Nanobody mutations against a bacterial RNA-binding S4 domain-containing protein

The nanobody covered a patch of strands and loops at the end of a helix on its target, a bacterial RNA-binding S4 domain-containing protein. This surface mixed aliphatic side chains with glutamates, amides and backbone groups available for hydrogen bonding.

Target sequence: MTSHLFTLTNNNEFITLDTLLKLMRLVGSGGEAHAAIQEGIVLVNGAVELQKRKKVRAGDKVEFNGQHLIEVKA

Starting nanobody (VHH): QLQLVESGGGLVQAGGSMRLSCAASGSVDVYVSGWHRQAPGKQRELVAAITEGGGAADDSVKGRFTISRDNTKNTVYLQMNSLKVEDTAVYYCARLARTSSGWWRYWGQGTQVTVSS

Folding the sequences together gives this model.
Amino acid sequence: MTSHLFTLTNNNEFITLDTLLKLMRLVGSGGEAHAAIQEGIVLVNGAVELQKRKKVRAGDKVEFNGQHLIEVKA
Amino acid sequence: QLQLVESGGGLVQAGGSMRLSCAASGSVDVYVSGWHRQAPGKQRELVAAITEGGGAADDSVKGRFTISRDNTKNTVYLQMNSLKVEDTAVYYCARLARTSSGWWRYWGQGTQVTVSS
Repeated sequence: MTSHLFTLTNNNEFITLDTLLKLMRLVGSGGEAHAAIQEGIVLVNGAVELQKRKKVRAGDKVEFNGQHLIEVKA
Repeated sequence: QLQLVESGGGLVQAGGSMRLSCAASGSVDVYVSGWHRQAPGKQRELVAAITEGGGAADDSVKGRFTISRDNTKNTVYLQMNSLKVEDTAVYYCARLARTSSGWWRYWGQGTQVTVSS
């Protein structure tokens, strides 16, 4: 599993799950992000997340397709 | 090889309940287990999915359907309550597994659920 670091910017408290996947280039578009989330292959803190715009905050870990781990930091 | 066998489907009246089971034979490193459904003329859609860390159901069935698993029986369940006619579909269990050649999604053959008014 490949690990990634995402740092929240501009004093933002969160990033939405769909935007995070797109910014990390794990999907090519917002539509692809939504499809992946709806397929049940995106985990937040080890649990399946089906909410496309789930707010992801510092300290959260996001897994994509069992191949990528994103650690979100302030 | 992983083989998945669904059971528990059938005919039920609207407002009723039904529990589907998905037993696996074989051994693979399973990442996510899930239930999908396909109504006539529609695309297959995810209903619920579960990992060791927890599960979730799609918004269309949230509050009515619950996914669970029994690791000692290598079985995943879908509890369906307050069934509606629009829940009529073939229900498929699925597992996403890691293999030496990559990621594979395994499907059962499906079980029919028919909800009558």

All structures were computed, so every effect on binding is a prediction rather than a measurement. Residues are numbered sequentially along each chain, not by an antibody scheme. Each round mutated the current lead, meaning the best design up to that point, beginning with the starting nanobody.

1. G54->L added a branched side chain in CDR2, where the glycine had only grazed target G46, A47 and V48. The mutation was predicted to destabilize the complex and was dropped. The variant had no reliably modeled binding position. Glycine allows close approach and unusual backbone angles, and leucine may have compromised either.

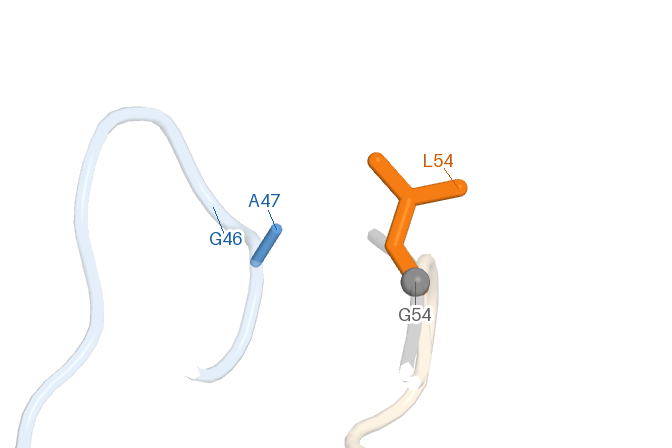
G54->L beside target G46 and A47, with the old residue in gray, the new side chain in orange and target residues in blue. Dashes in these pictures mark polar contacts in a single prediction; the description keeps to bonds found in a majority of the models.

2. W103->F changed a CDR3 tryptophan that lay against target N65, G66 and Q67 and hydrogen-bonded to the N65 backbone. The predicted effect was neutral, and the current lead stayed unchanged. Phenylalanine still met G66 and Q67 but lost the interactions with N65, suggesting that the tryptophan's hydrogen bond brought little net benefit.

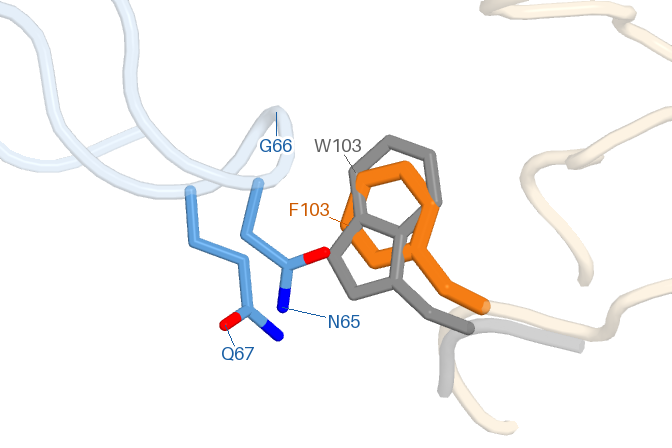
W103->F with target N65, G66 and Q67.

3. A56->I enlarged a CDR2 alanine that rested on target V48 and L50. It was predicted to be deleterious, so alanine stayed. The variant could not be placed on the target with confidence. Although isoleucine suits hydrophobic neighbors chemically, the alanine methyl group may already have filled the available space.

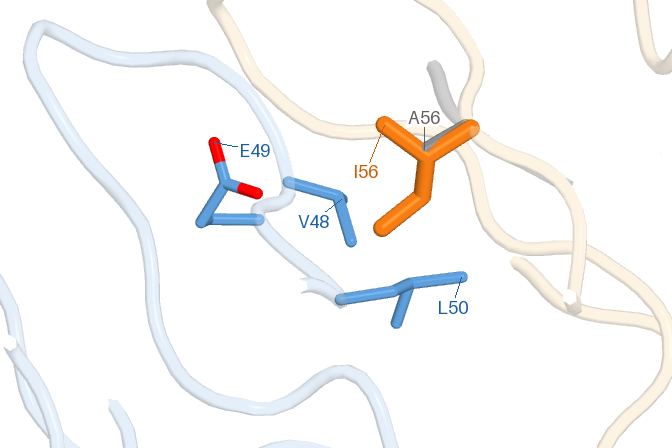
A56->I laid onto the earlier design's pose, near target V48, E49 and L50.

4. G54->Y put an aromatic ring at the CDR2 glycine that skimmed target G46, A47 and V48. The prediction was a less stable complex, and tyrosine was discarded. No dependable binding arrangement emerged. Since leucine had fared similarly, the trouble probably lay in adding bulk or losing glycine's flexibility.

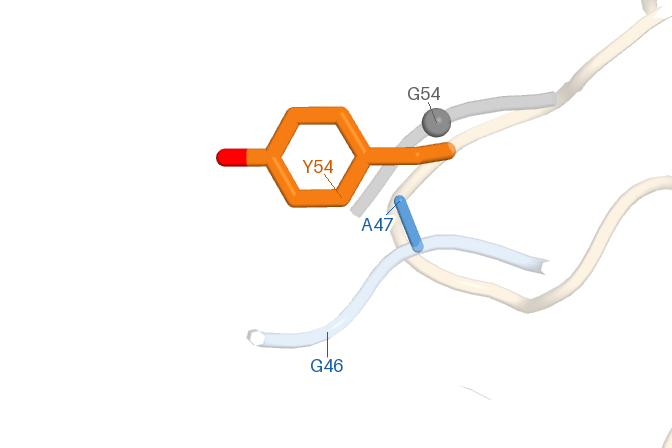
G54->Y next to target G46 and A47.

5. V32->Y replaced a CDR1 valine in marginal contact with target G40 and V48. This mutation was predicted to be deleterious and was not kept. The model left the variant's placement uncertain, so no specific contact explained the result, though the larger ring may have been hard to accommodate.

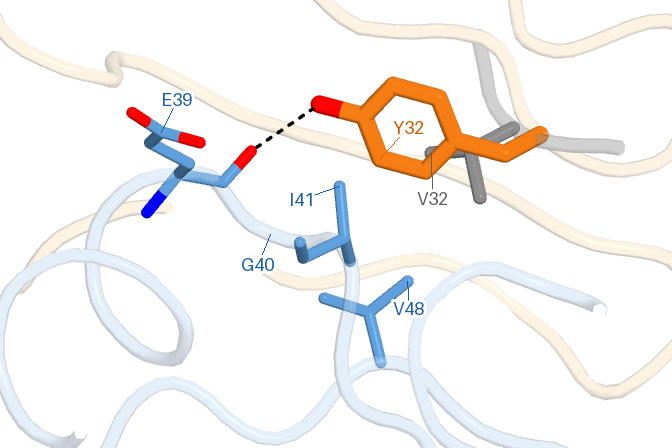
V32->Y with target E39, G40, I41 and V48.

6. T51->M altered a CDR2 threonine that touched target L43 and V48 and hydrogen-bonded to the backbone of target G46. Methionine was predicted to destabilize the complex, and threonine was retained. The variant's contacts could not be assigned reliably. Methionine is longer and has no hydroxyl, so it plausibly sacrificed the hydrogen bond while crowding the site.

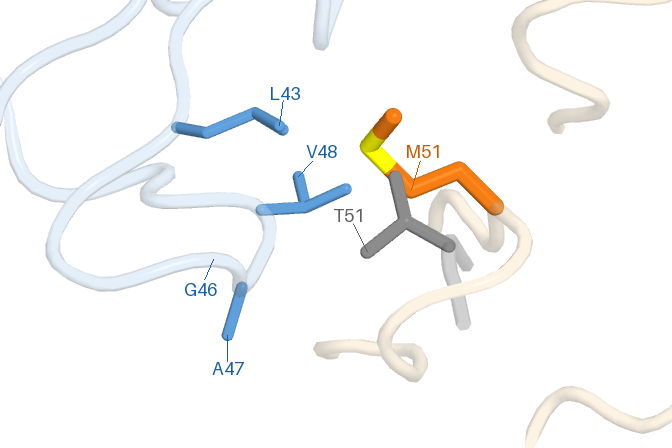
T51->M among target L43, G46, A47 and V48.

7. A56->W placed tryptophan where the binder's alanine met target V48 and L50. The change was predicted to be deleterious and was set aside. As with isoleucine, modeling found no convincing bound orientation. An aliphatic and an aromatic replacement had now both scored below alanine, pointing to a limit on size.

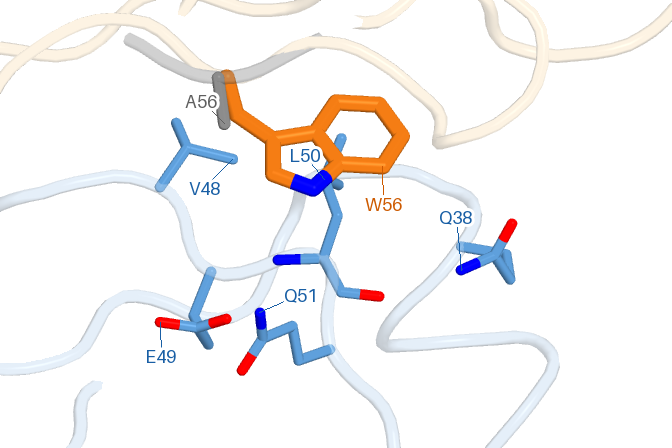
A56->W superimposed on the earlier design's pose, with target Q38, V48, E49, L50 and Q51.

8. D58->Y exchanged a CDR2 aspartate, in light contact with target Q38 and L50, for an uncharged aromatic residue. The complex was predicted to be destabilized, and the current lead stood. The variant's binding geometry was unresolved, and the aspartate's sparse contacts did not explain the loss.

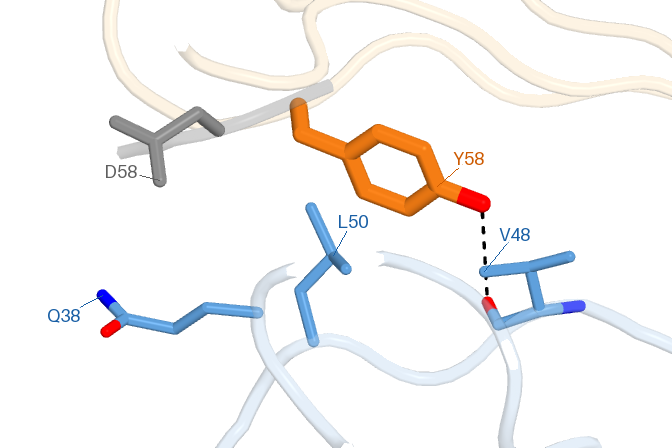
D58->Y near target Q38, V48 and L50.

9. A57->I enlarged a CDR2 alanine that just brushed target L50. It was predicted to be neutral and was not carried forward. Isoleucine made the same glancing contact. Unlike neighboring position 56, this site seemed to have room for extra carbon atoms but little for them to bind.

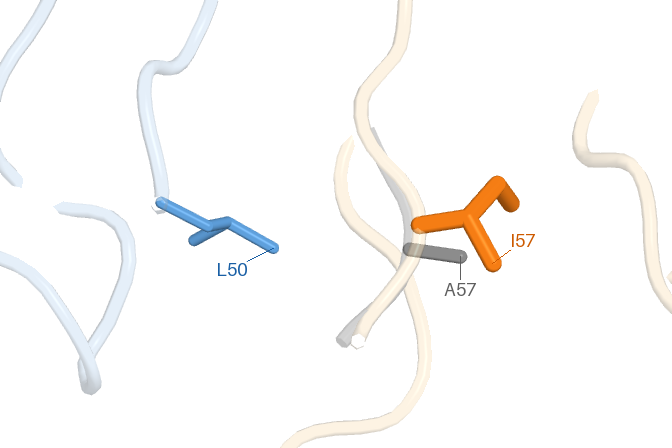
A57->I beside target L50.

10. W103->L substituted leucine for the CDR3 tryptophan that covered target N65, G66 and Q67 and bonded to the N65 backbone. The mutation was predicted to stabilize the complex greatly, and the variant became the current lead. Leucine packed against N65 alone, but binder Y31 gained a hydrogen bond to the target I41 backbone, and binder R98 formed a salt bridge with target E63. Given that phenylalanine had been neutral, removing the bulky aromatic ring altogether may have let the surrounding loops settle more favorably.

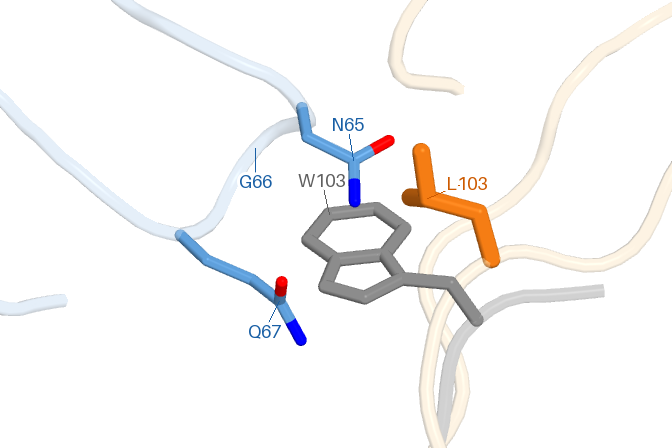
W103->L with target N65, G66 and Q67.

11. G54->L was tried again, now alongside L103, at the glycine bordering target G46, A47 and V48. It was predicted to be deleterious here too and was rejected. This time the contacts could be read, and leucine leaned on A47. Binder Y31 gained a hydrogen bond to target E63 but lost its bond to the target I41 backbone and its packing with target N65, while binder L46 lost its packing with target L50. The added bulk apparently made a local contact at the cost of shifting the wider interface.

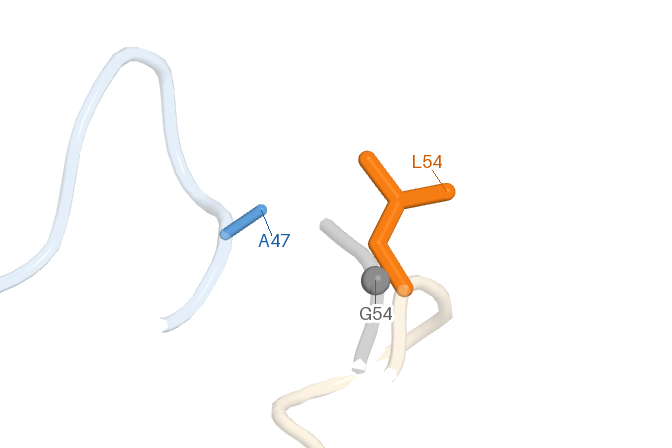
G54->L next to target A47.

12. Y31->M replaced a CDR1 tyrosine that hydrogen-bonded to the backbones of target I41 and G66 and nestled against I41, L43, E63, N65 and G66. The predicted effect was strongly deleterious, so tyrosine remained. Methionine kept contact with L43, E63 and G66 but made no hydrogen bonds. A flexible hydrophobic chain seemed a poor substitute for a broad ring with a polar tip.

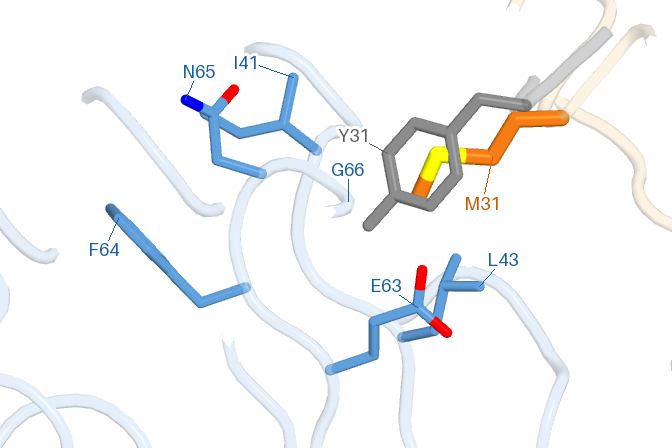
Y31->M surrounded by target I41, L43, E63, F64, N65 and G66.

13. Y31->T shortened the same tyrosine, which bridged the target backbone at I41 and G66. Threonine was predicted to destabilize the complex and was not adopted. It made no persistent target contact, probably because it could not reach. Elsewhere, binder R98 bonded to the target G66 backbone, the binder S101 backbone bonded to target Q67, and binder L103 met target I41. These gains may explain why the penalty was smaller than with methionine.

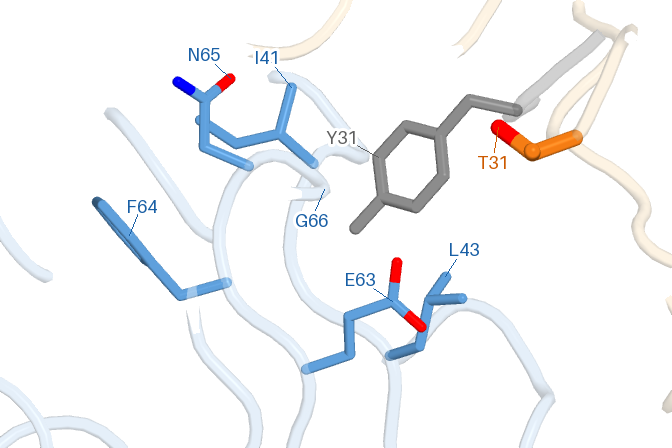
Y31->T with target I41, L43, E63, F64, N65 and G66.

14. S101->G removed the side chain of a CDR3 serine that had no lasting contact with the target. This was predicted to be beneficial, and G101 joined L103 in the current lead. Glycine only grazed target N65 and Q67. However, binder G54 gained a backbone-to-backbone hydrogen bond with target V48, and binder W104 bonded to the target E39 backbone. Binder Y31 gave up its bond to target I41 and its packing with I41 and E63. A more flexible CDR3 may have allowed a better overall fit.

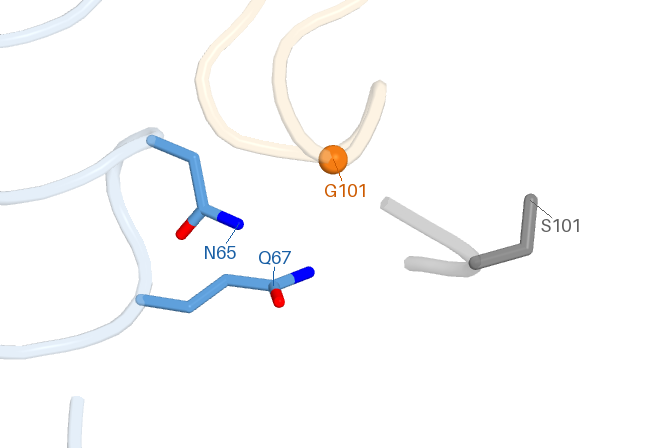
S101->G with the old binder laid onto the new pose, near target N65 and Q67.

15. T51->H/W104->H changed CDR2 and CDR3 together. Binder T51 had touched target L43 and bonded to the target G46 backbone, while W104 had bonded to the target E39 backbone. The pair was predicted to destabilize the complex severely and was discarded. No trustworthy bound structure resulted. Histidine can form hydrogen bonds, but its shape may have suited neither site, and the two effects could not be separated.

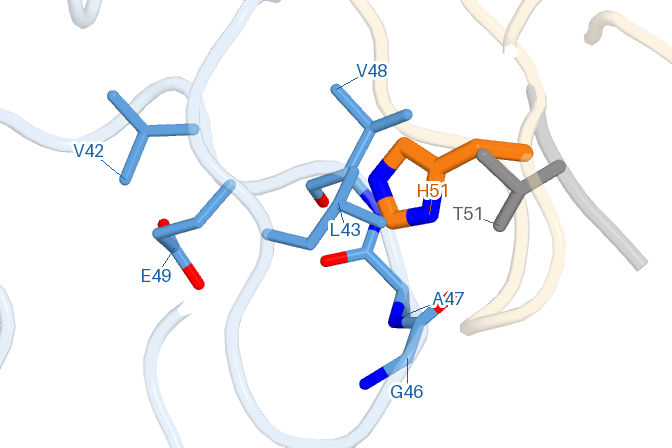
T51->H laid onto the earlier design's pose, with target V42, L43, G46, A47, V48 and E49.

16. L96->N/A97->V altered adjacent CDR3 residues, of which L96 had lightly touched target I41 and A97 had made no consistent contact. Together they were predicted to stabilize the complex, and both entered the current lead. The new residues engaged the target no more than the old ones had. Binder Y31, though, regained its packing and backbone hydrogen bond with target I41 and added a bond to the target E63 backbone. The benefit was probably indirect, through loop shape, and could not be credited to either mutation alone.

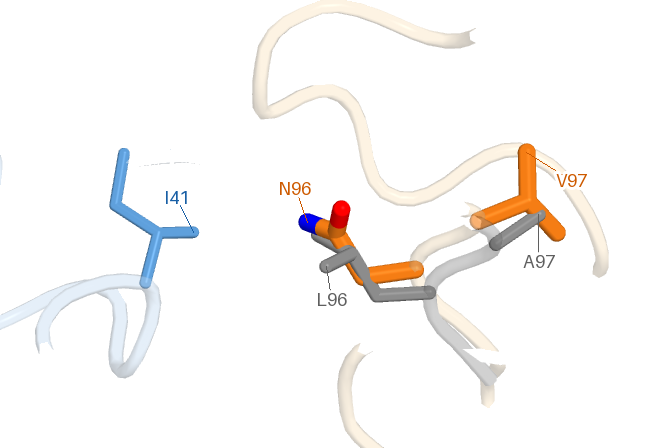
L96->N/A97->V near target I41.

17. G101->S/W104->L restored serine at the glycine that skimmed target N65 and Q67, and replaced the tryptophan bonded to the target E39 backbone. The combination was predicted to be deleterious, leaving the current lead in place. Neither new residue held a target contact, although binder L103 gained packing with target N65 and binder R105 formed a salt bridge with target E39. Loss of the tryptophan's hydrogen bond, of glycine's flexibility, or of both may have outweighed those additions.

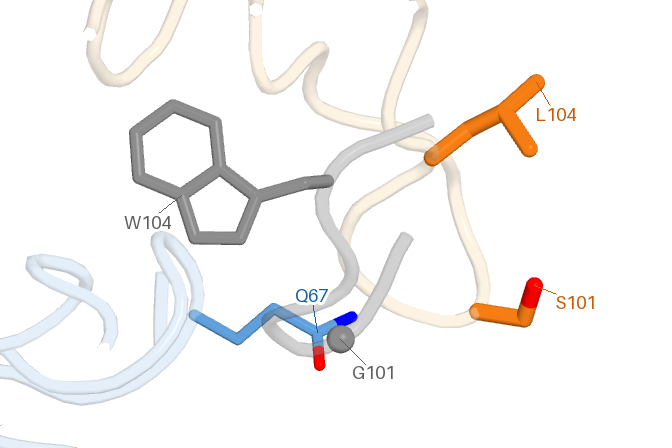
G101->S/W104->L with the old binder laid onto the new pose, beside target Q67.

18. A49->I/A56->F enlarged two CDR2 alanines, A49 lying against target V48 and A56 against target V48 and L50. The pair was predicted to be strongly deleterious and was not retained. The model could not seat the variant confidently. Crowding around V48 would fit the earlier results at position 56, but A49->I was never tested alone.

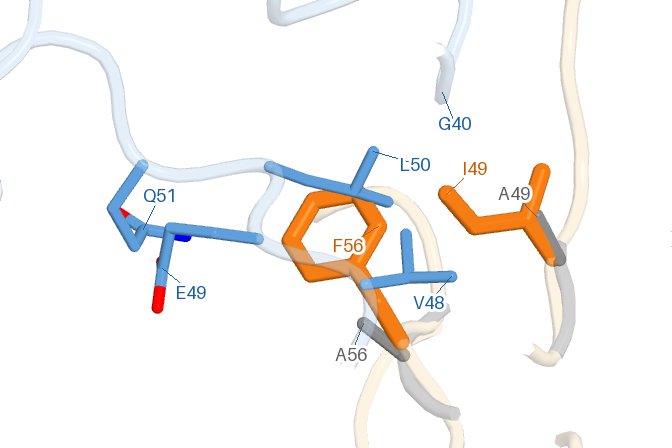
A49->I/A56->F superimposed on the earlier design's pose, with target G40, V48, E49, L50 and Q51.

The best design overall came from round 16 and carried L96->N/A97->V/S101->G/W103->L. It was predicted to form a far more stable complex than the starting nanobody, and its interface was modeled with confidence.

Final sequence: QLQLVESGGGLVQAGGSMRLSCAASGSVDVYVSGWHRQAPGKQRELVAAITEGGGAADDSVKGRFTISRDNTKNTVYLQMNSLKVEDTAVYYCARNVRTSGGLWRYWGQGTQVTVSS

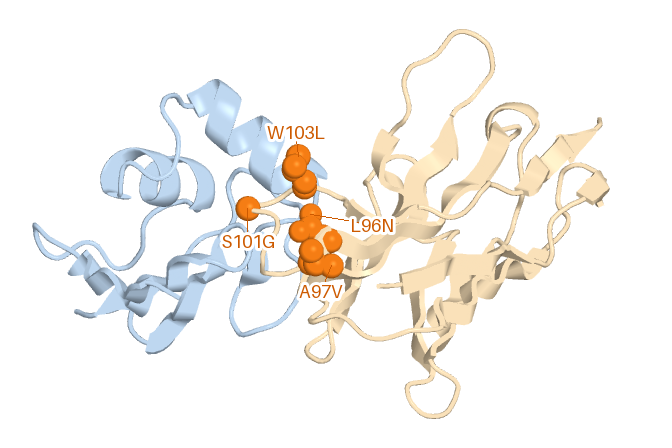
The whole final complex, with the target in pale blue, the binder in pale orange and the side chains that differ from the start as orange spheres.

Against this target, the predictions favored a binder that hydrogen-bonded to exposed backbone and fitted closely over the aliphatic side chains. Binder position 31 did best as tyrosine, which lay across target I41, L43, E63, N65 and G66 and bonded to the backbone of all but L43. Neither methionine nor threonine made up for it.

In CDR2, the predictions favored small residues. Binder A49 and A56 covered target V48, with A56 also reaching L50. Binder T51 supplied a short polar side chain for the target G46 backbone, and G54 paired with the target V48 backbone. Framework residues extended the modeled interface, binder L46 meeting target E39 and L50 and binder D59 bonding to target Q51, though neither was varied.

In CDR3, the favored design used the positive charge of R98 against target E63 and a hydrogen bond from W104 to the target E39 backbone. It also had leucine instead of an aromatic residue at 103, glycine at 101 and the N96/V97 pair, changes that seemed to act mainly by improving other residues' contacts. The predictions argued against replacing binder Y31 or adding bulk at binder positions 32, 51, 54, 56 and 58, even where a nearby hydrophobic target residue made a larger side chain look attractive.